The binder covers a largely helical surface of a gammaproteobacterial 3'(2'),5'-bisphosphate nucleotidase, whose sequence here may represent a single domain. The surface is rich in alanine and other nonpolar side chains, with aromatic residues and loops along its margins. The binder is a 70-residue, three-helix miniprotein. All structures and binding effects are computational predictions, with no experimental measurement behind them.

Target sequence: MVGVRKQIQVRDARPPLVVISRSHADAELKEYLQQLGEHQTTSIGSSLKFCLVAEGQAQLYPRFGPTNIWDTAAGHAVAAAAGAHVHDWQGKPLDYTPRESFLNPGFRVSIY

Starting binder sequence: MSNFLKTIKQFKKAIEGAPDKEFQKAFNEFANSALSVFRAAGGSLSEETRSALIELAIDFSKKTRKRMSQ

The two are predicted to dock like this:
Amino acid sequence: MVGVRKQIQVRDARPPLVVISRSHADAELKEYLQQLGEHQTTSIGSSLKFCLVAEGQAQLYPRFGPTNIWDTAAGHAVAAAAGAHVHDWQGKPLDYTPRESFLNPGFRVSIY
Amino acid sequence: MSNFLKTIKQFKKAIEGAPDKEFQKAFNEFANSALSVFRAAGGSLSEETRSALIELAIDFSKKTRKRMSQ
Repeated sequence: MVGVRKQIQVRDARPPLVVISRSHADAELKEYLQQLGEHQTTSIGSSLKFCLVAEGQAQLYPRFGPTNIWDTAAGHAVAAAAGAHVHDWQGKPLDYTPRESFLNPGFRVSIY
Repeated sequence: MSNFLKTIKQFKKAIEGAPDKEFQKAFNEFANSALSVFRAAGGSLSEETRSALIELAIDFSKKTRKRMSQ
């Protein structure tokens, strides 16, 4: 890579910073966080959550609530370019194959 | 870079056949998301990534105008 001008990339941190939705905590999120072990949290809205992971400020973004493909495509692409993994809760990469519904499954953006 | 391009290509393909109303919504929401990405990145995006996002936004704009003009 020539001339890195503070290019976006993921960063490992201990404890991990988990970015979550600002609007509410649901039972699935609370359970996930309880099982995760030591962590810190921050909350913001919108596609910014993908960017915090892509920039190395956060390490995890778990999402259990519904999203549509147009809510995630731009942030997903940036996070992936920065080295993050975007997988559903079955471990399959979140994808945008043609389909009847535009709803995404729940997913996790992570550096892991 | 290939993961970025794969994601964008899949997204474009997924909405290609959407009814005009859903296509307009997808365009508006993508544009808002892309603006959020640009603001959050603060100039940290690689030239390749920035160019690819701009090209996608232009492509969306052209397709939206074509549909609305029919």

Each mutant is made from the running best, initially the starting design, and compared with it. All mutations are in the binder.

According to the prediction, E29D/A40S makes the binder worse at holding the target. In helix 2 of the starting design, E29 lies against target W70, near the like charge of target D71, while A40 rests on target C51. Aspartate keeps the charge on a shorter side chain, and serine adds polarity. The mutant cannot be docked reliably, so neither effect can be confirmed.

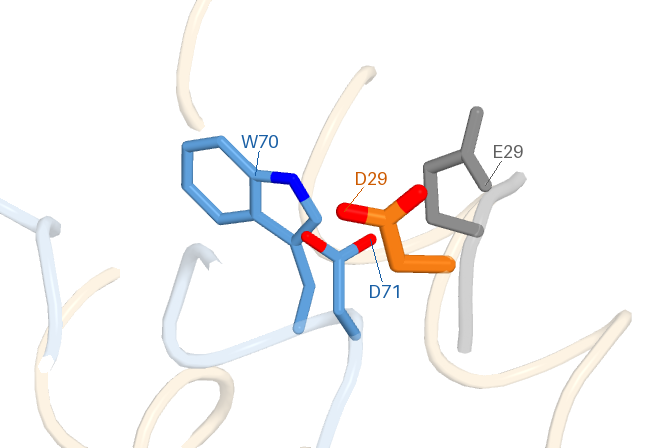
E29D near target W70 and D71, overlaid on the earlier pose, with the old side chain gray, the new one orange and target residues blue. Here and below, any dashes link polar atoms that lie close in one sampled model; a bond that most other predictions lack is treated as absent in the text.

The F30M mutant underperforms the running best in the calculation. Binder F30, in helix 2, sits against target A74, and with methionine there the placement of the binder becomes uncertain. A rigid, flat ring may cover this small nonpolar residue better than a flexible chain does.

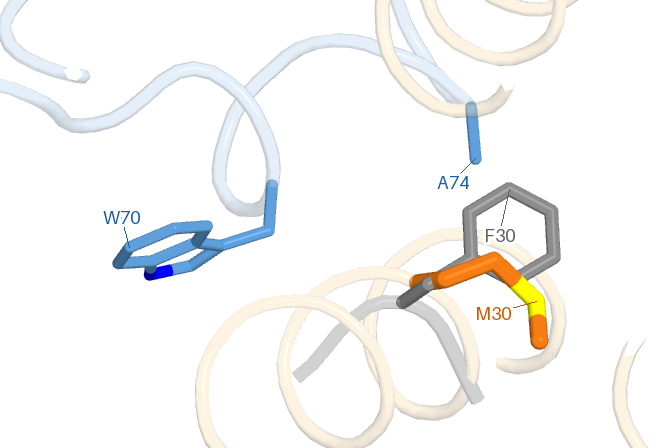
F30M overlaid on the earlier pose, with target W70 and A74.

With E22Y, the binder is predicted to hold the target about as tightly as the running best. The helix 2 glutamate only grazes target W70 and F102, and tyrosine makes no lasting contact, which suggests a peripheral position. E22 is retained.

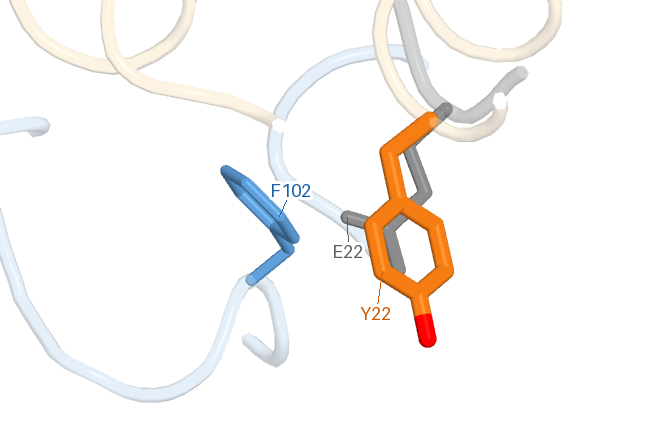
E22Y with target F102.

From what the model says, I15V/S33K likely diminishes binding. Binder I15, in helix 1, meets target I69, and S33, in helix 2, hydrogen bonds to target S47. Valine shortens a nonpolar contact, while lysine puts a long, charged chain in place of a compact hydroxyl. Either could be responsible, as the mutant yields no dependable binding geometry.

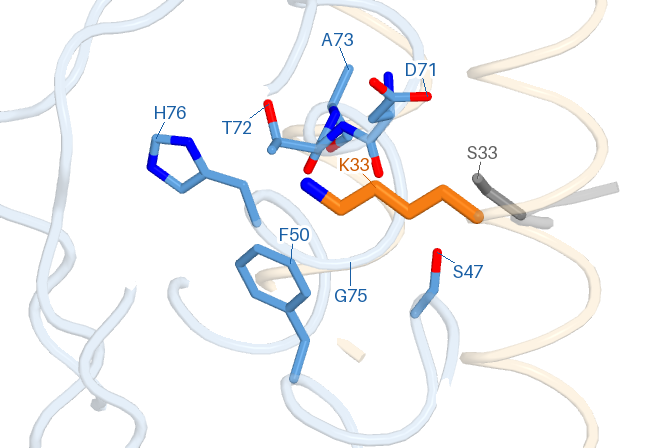
S33K overlaid on the earlier pose, with target residues including S47, F50 and D71.

A41L is predicted to make the binder better at holding the target. The helix 2 alanine scarcely reaches target I8 and E55, whereas leucine packs against target C51 and E55. The larger nonpolar side chain probably fills space that a methyl group leaves open. This mutant becomes the running best.

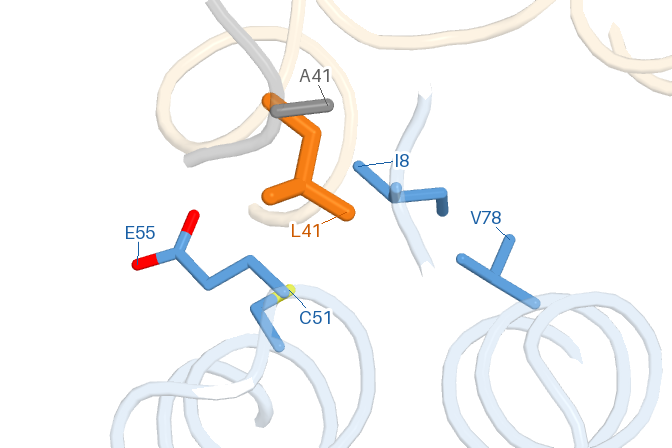
A41L with target I8, C51, E55 and V78.

Q10V/V37A falls far short of the running best in predicted binding. Binder Q10, in helix 1, lies on target Y96, and V37, in helix 2, sits among target C51, A74 and V78. Valine lacks glutamine's reach and polar tip, and alanine would leave that nonpolar hollow less full. With no reliable model of the complex, their contributions remain unresolved.

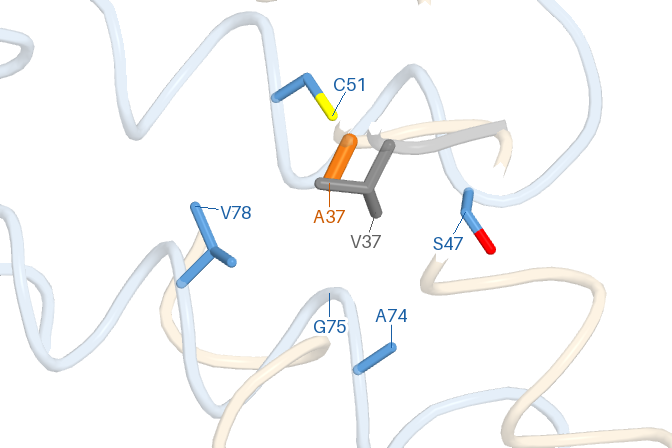
V37A overlaid on the earlier pose, with target S47, C51, A74, G75 and V78.

The S36Y binder is expected to bind the target more loosely. The helix 2 serine only brushes target S46, S47 and L48, while tyrosine packs against S46 and L48. Elsewhere, binder I15 gains contact with target I69, but binder R50 comes near the like charge of target R5. That repulsion may contribute; added packing evidently does not guarantee a better prediction.

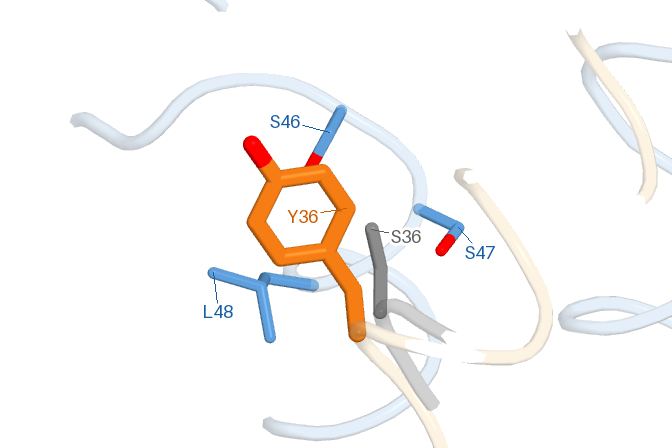
S36Y with target S46, S47 and L48.

The model indicates that I15Q/A26I likely diminishes binding by a large margin. In the running best, I15 lightly touches target I69 and F102, and A26, in helix 2, lies against target W70. Glutamine brings polarity to a nonpolar patch, and branched isoleucine may crowd the tryptophan. Both explanations are tentative because the mutant has no well-defined position on the target.

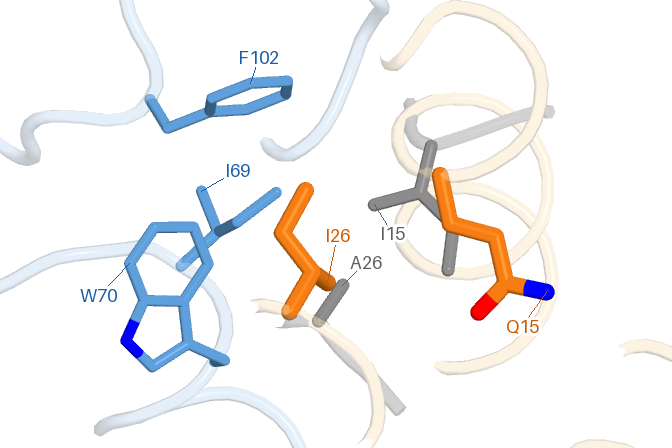
I15Q and A26I with target I69, W70 and F102.

By prediction, F30R/S44K leaves the binder far worse at holding the target. Binder F30 covers target A73 and A74, while S44, in the loop after helix 2, skims target K6, Q7 and I8. Arginine would place a charge against the alanines, and lysine would add positive charge near target K6. No trustworthy arrangement emerges to distinguish these possibilities.

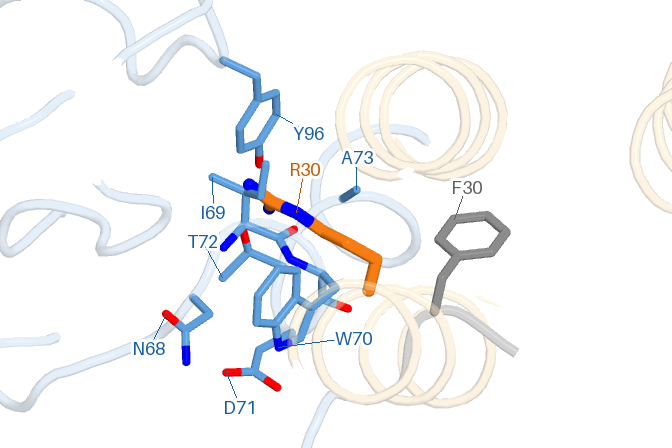
F30R overlaid on the earlier pose, with target residues including I69, W70, D71 and A73.

The E22F/L53M mutant roughly matches the running best in the calculation. Binder F22 packs on target F102, which glutamate only grazed. In helix 3, L53 just reaches target V78, and methionine stays similarly marginal beside A74 and V78. As with E22Y, an aromatic ring at position 22 brings no evident benefit, and neither mutation is kept.

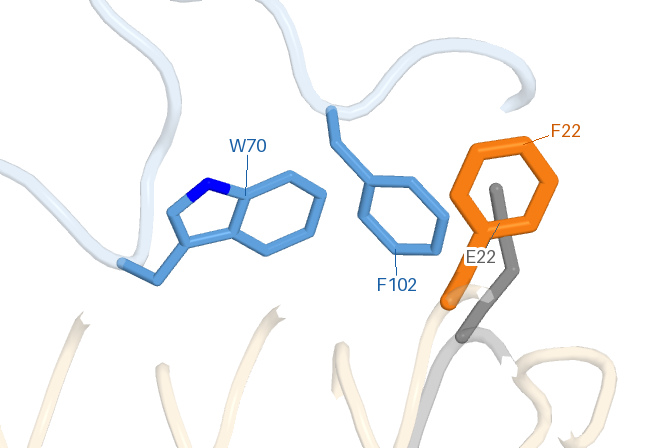
E22F with target W70 and F102.

With K13L/F30L, the binder is predicted to grip the target more loosely. Position 13, in helix 1, has only glancing contact with target P98 as either residue. Binder F30 packs on target A73 and A74, whereas leucine merely brushes these and W70. Reduced packing at position 30 is the likelier cause, consistent with F30M, although this mutant does not isolate it.

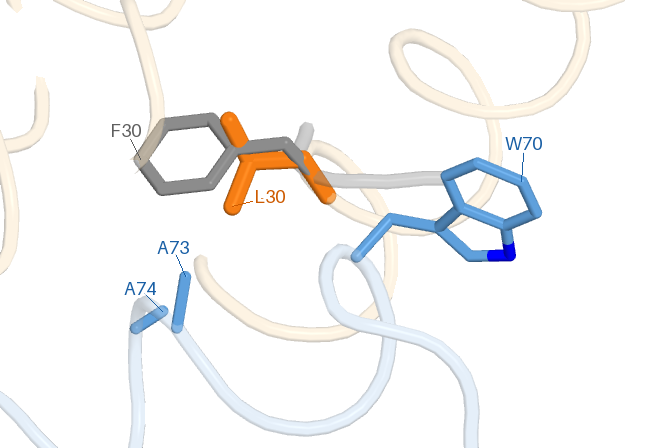
F30L with target W70, A73 and A74.

From what the model says, T7I/V37I likely enhances binding greatly. Both positions keep their partners: target H76, A77 and Y96 for position 7 in helix 1, and target C51, A74 and V78 for position 37. Each isoleucine preserves branching next to the backbone while adding nonpolar bulk, so existing contacts plausibly become snugger. The credit cannot be divided, and both mutations pass into the running best.

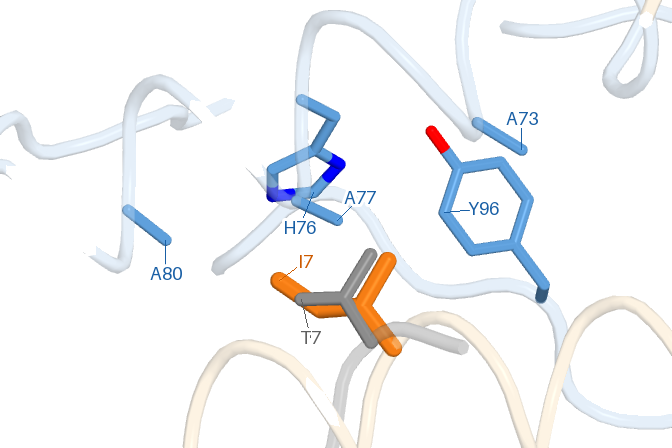
T7I with target A73, H76, A77, A80 and Y96.

According to the prediction, A26L makes the binder far worse at holding the target. Leucine still touches target W70, as alanine did, but binder E22 loses its packing on target F102, and binder F4 on target V78. The extra bulk may push the binder away from the tryptophan, an interpretation that also fits the mutant containing A26I.

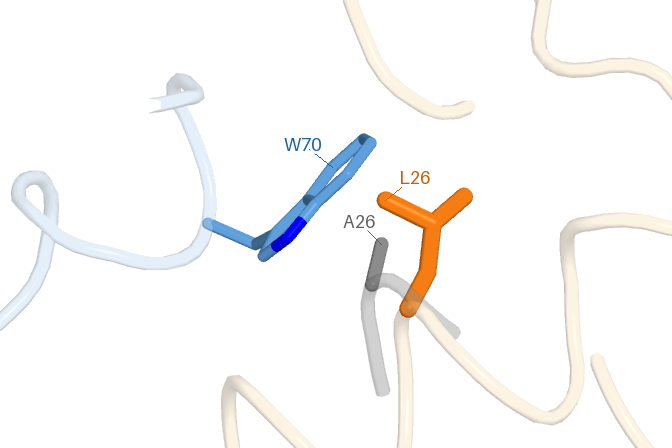
A26L with target W70.

The S36E/A40R mutant outperforms the running best in predicted binding. Binder S36 and A40 make only faint contact, the former with target L48 and the latter with target L48, C51 and E55. Now E36 hydrogen bonds to target S46, while R40 packs along L48 and C51 and forms a salt bridge with E55. Binder S44 also gains a hydrogen bond to the target K6 backbone, though F4 loses contact with target V78. The new polar interactions plausibly account for the gain, and the pair is carried forward.

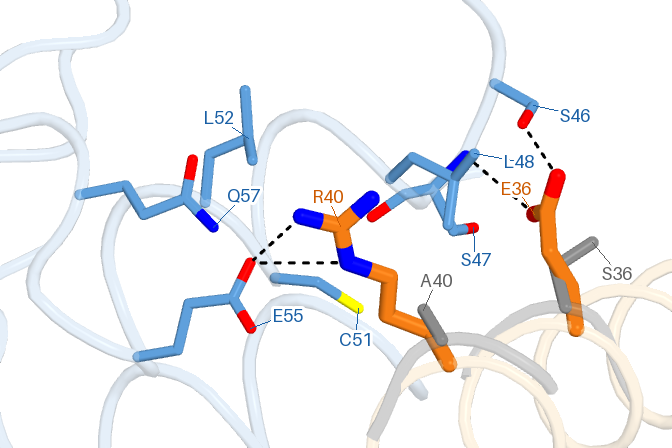
S36E and A40R with target residues including S46, L48, C51 and E55.

The F11Y/L53W binder is expected to bind more loosely than the running best. Position 11, in helix 1, keeps its contacts with target I69, W70 and A73, and position 53 extends from target A74 to V78 as well. Binder F4 regains target V78, and I37 meets target S47. These contacts do not explain the decline, although a hydroxyl in nonpolar surroundings or an oversized tryptophan could be costly.

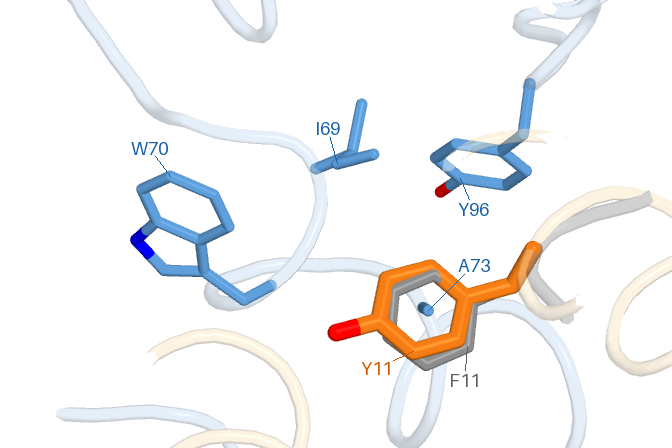
F11Y with target I69, W70, A73 and Y96.

The model suggests that I7L/R40T sharply diminishes binding. Leucine retains the contacts of binder I7 with target H76, A77 and Y96, and binder I37 gains target S47. Threonine at position 40 still touches target L48 but gives up the packing on C51 and the salt bridge to E55. That loss is the most visible explanation, though leucine's different shape may also matter.

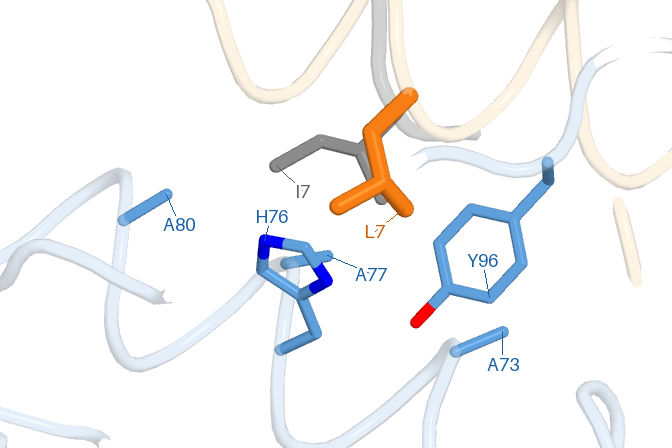
I7L with target A73, H76, A77, A80 and Y96.

The best design overall is T7I/S36E/V37I/A40R/A41L, which has a confidently modelled interface and is predicted to bind far better than the starting design.

Final binder sequence: MSNFLKIIKQFKKAIEGAPDKEFQKAFNEFANSALEIFRRLGGSLSEETRSALIELAIDFSKKTRKRMSQ

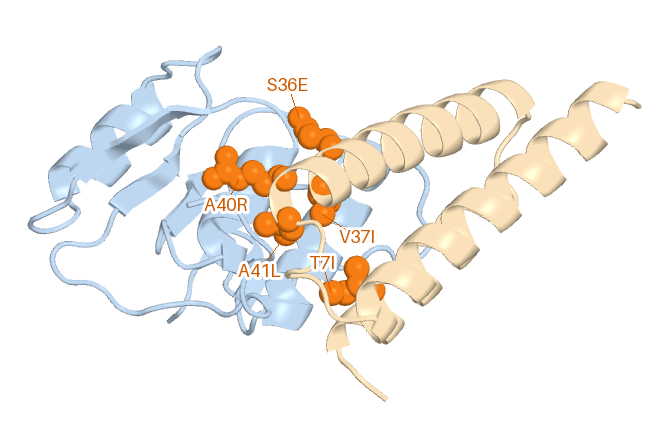
The final complex, with the target pale blue, the binder pale orange and side chains that differ from the start as orange spheres.

Against this target, the predictions favor a closely fitted nonpolar center carried by binder helices 1 and 2. They favor isoleucine at position 7 against target H76, A77 and Y96 together with isoleucine at 37 against target C51, A74 and V78. Leucine at 41, beside target C51 and E55, is the only gain established by a single mutation. Phenylalanine is preferred at 30, over target A74, and a small residue at 26, against target W70. Binder F4 and F11 supply further aromatic packing, though F4 is never varied and F11 only as part of a pair.

At the margins, the predictions favor polar side chains that reach a partner: glutamate at 36 for target S46, combined with arginine at 40 for target E55. The final model also holds hydrogen bonds from binder Q10 to the target Y96 backbone, S33 to target S47, and S44 to the target K6 and I8 backbone. Aromatic residues at 22 offer no apparent gain. The predictions argue against bulk at 26, tyrosine at 36 and replacing the ring at 30, and, on the weaker evidence of paired mutations, against alanine at 37 or a short polar residue at 40.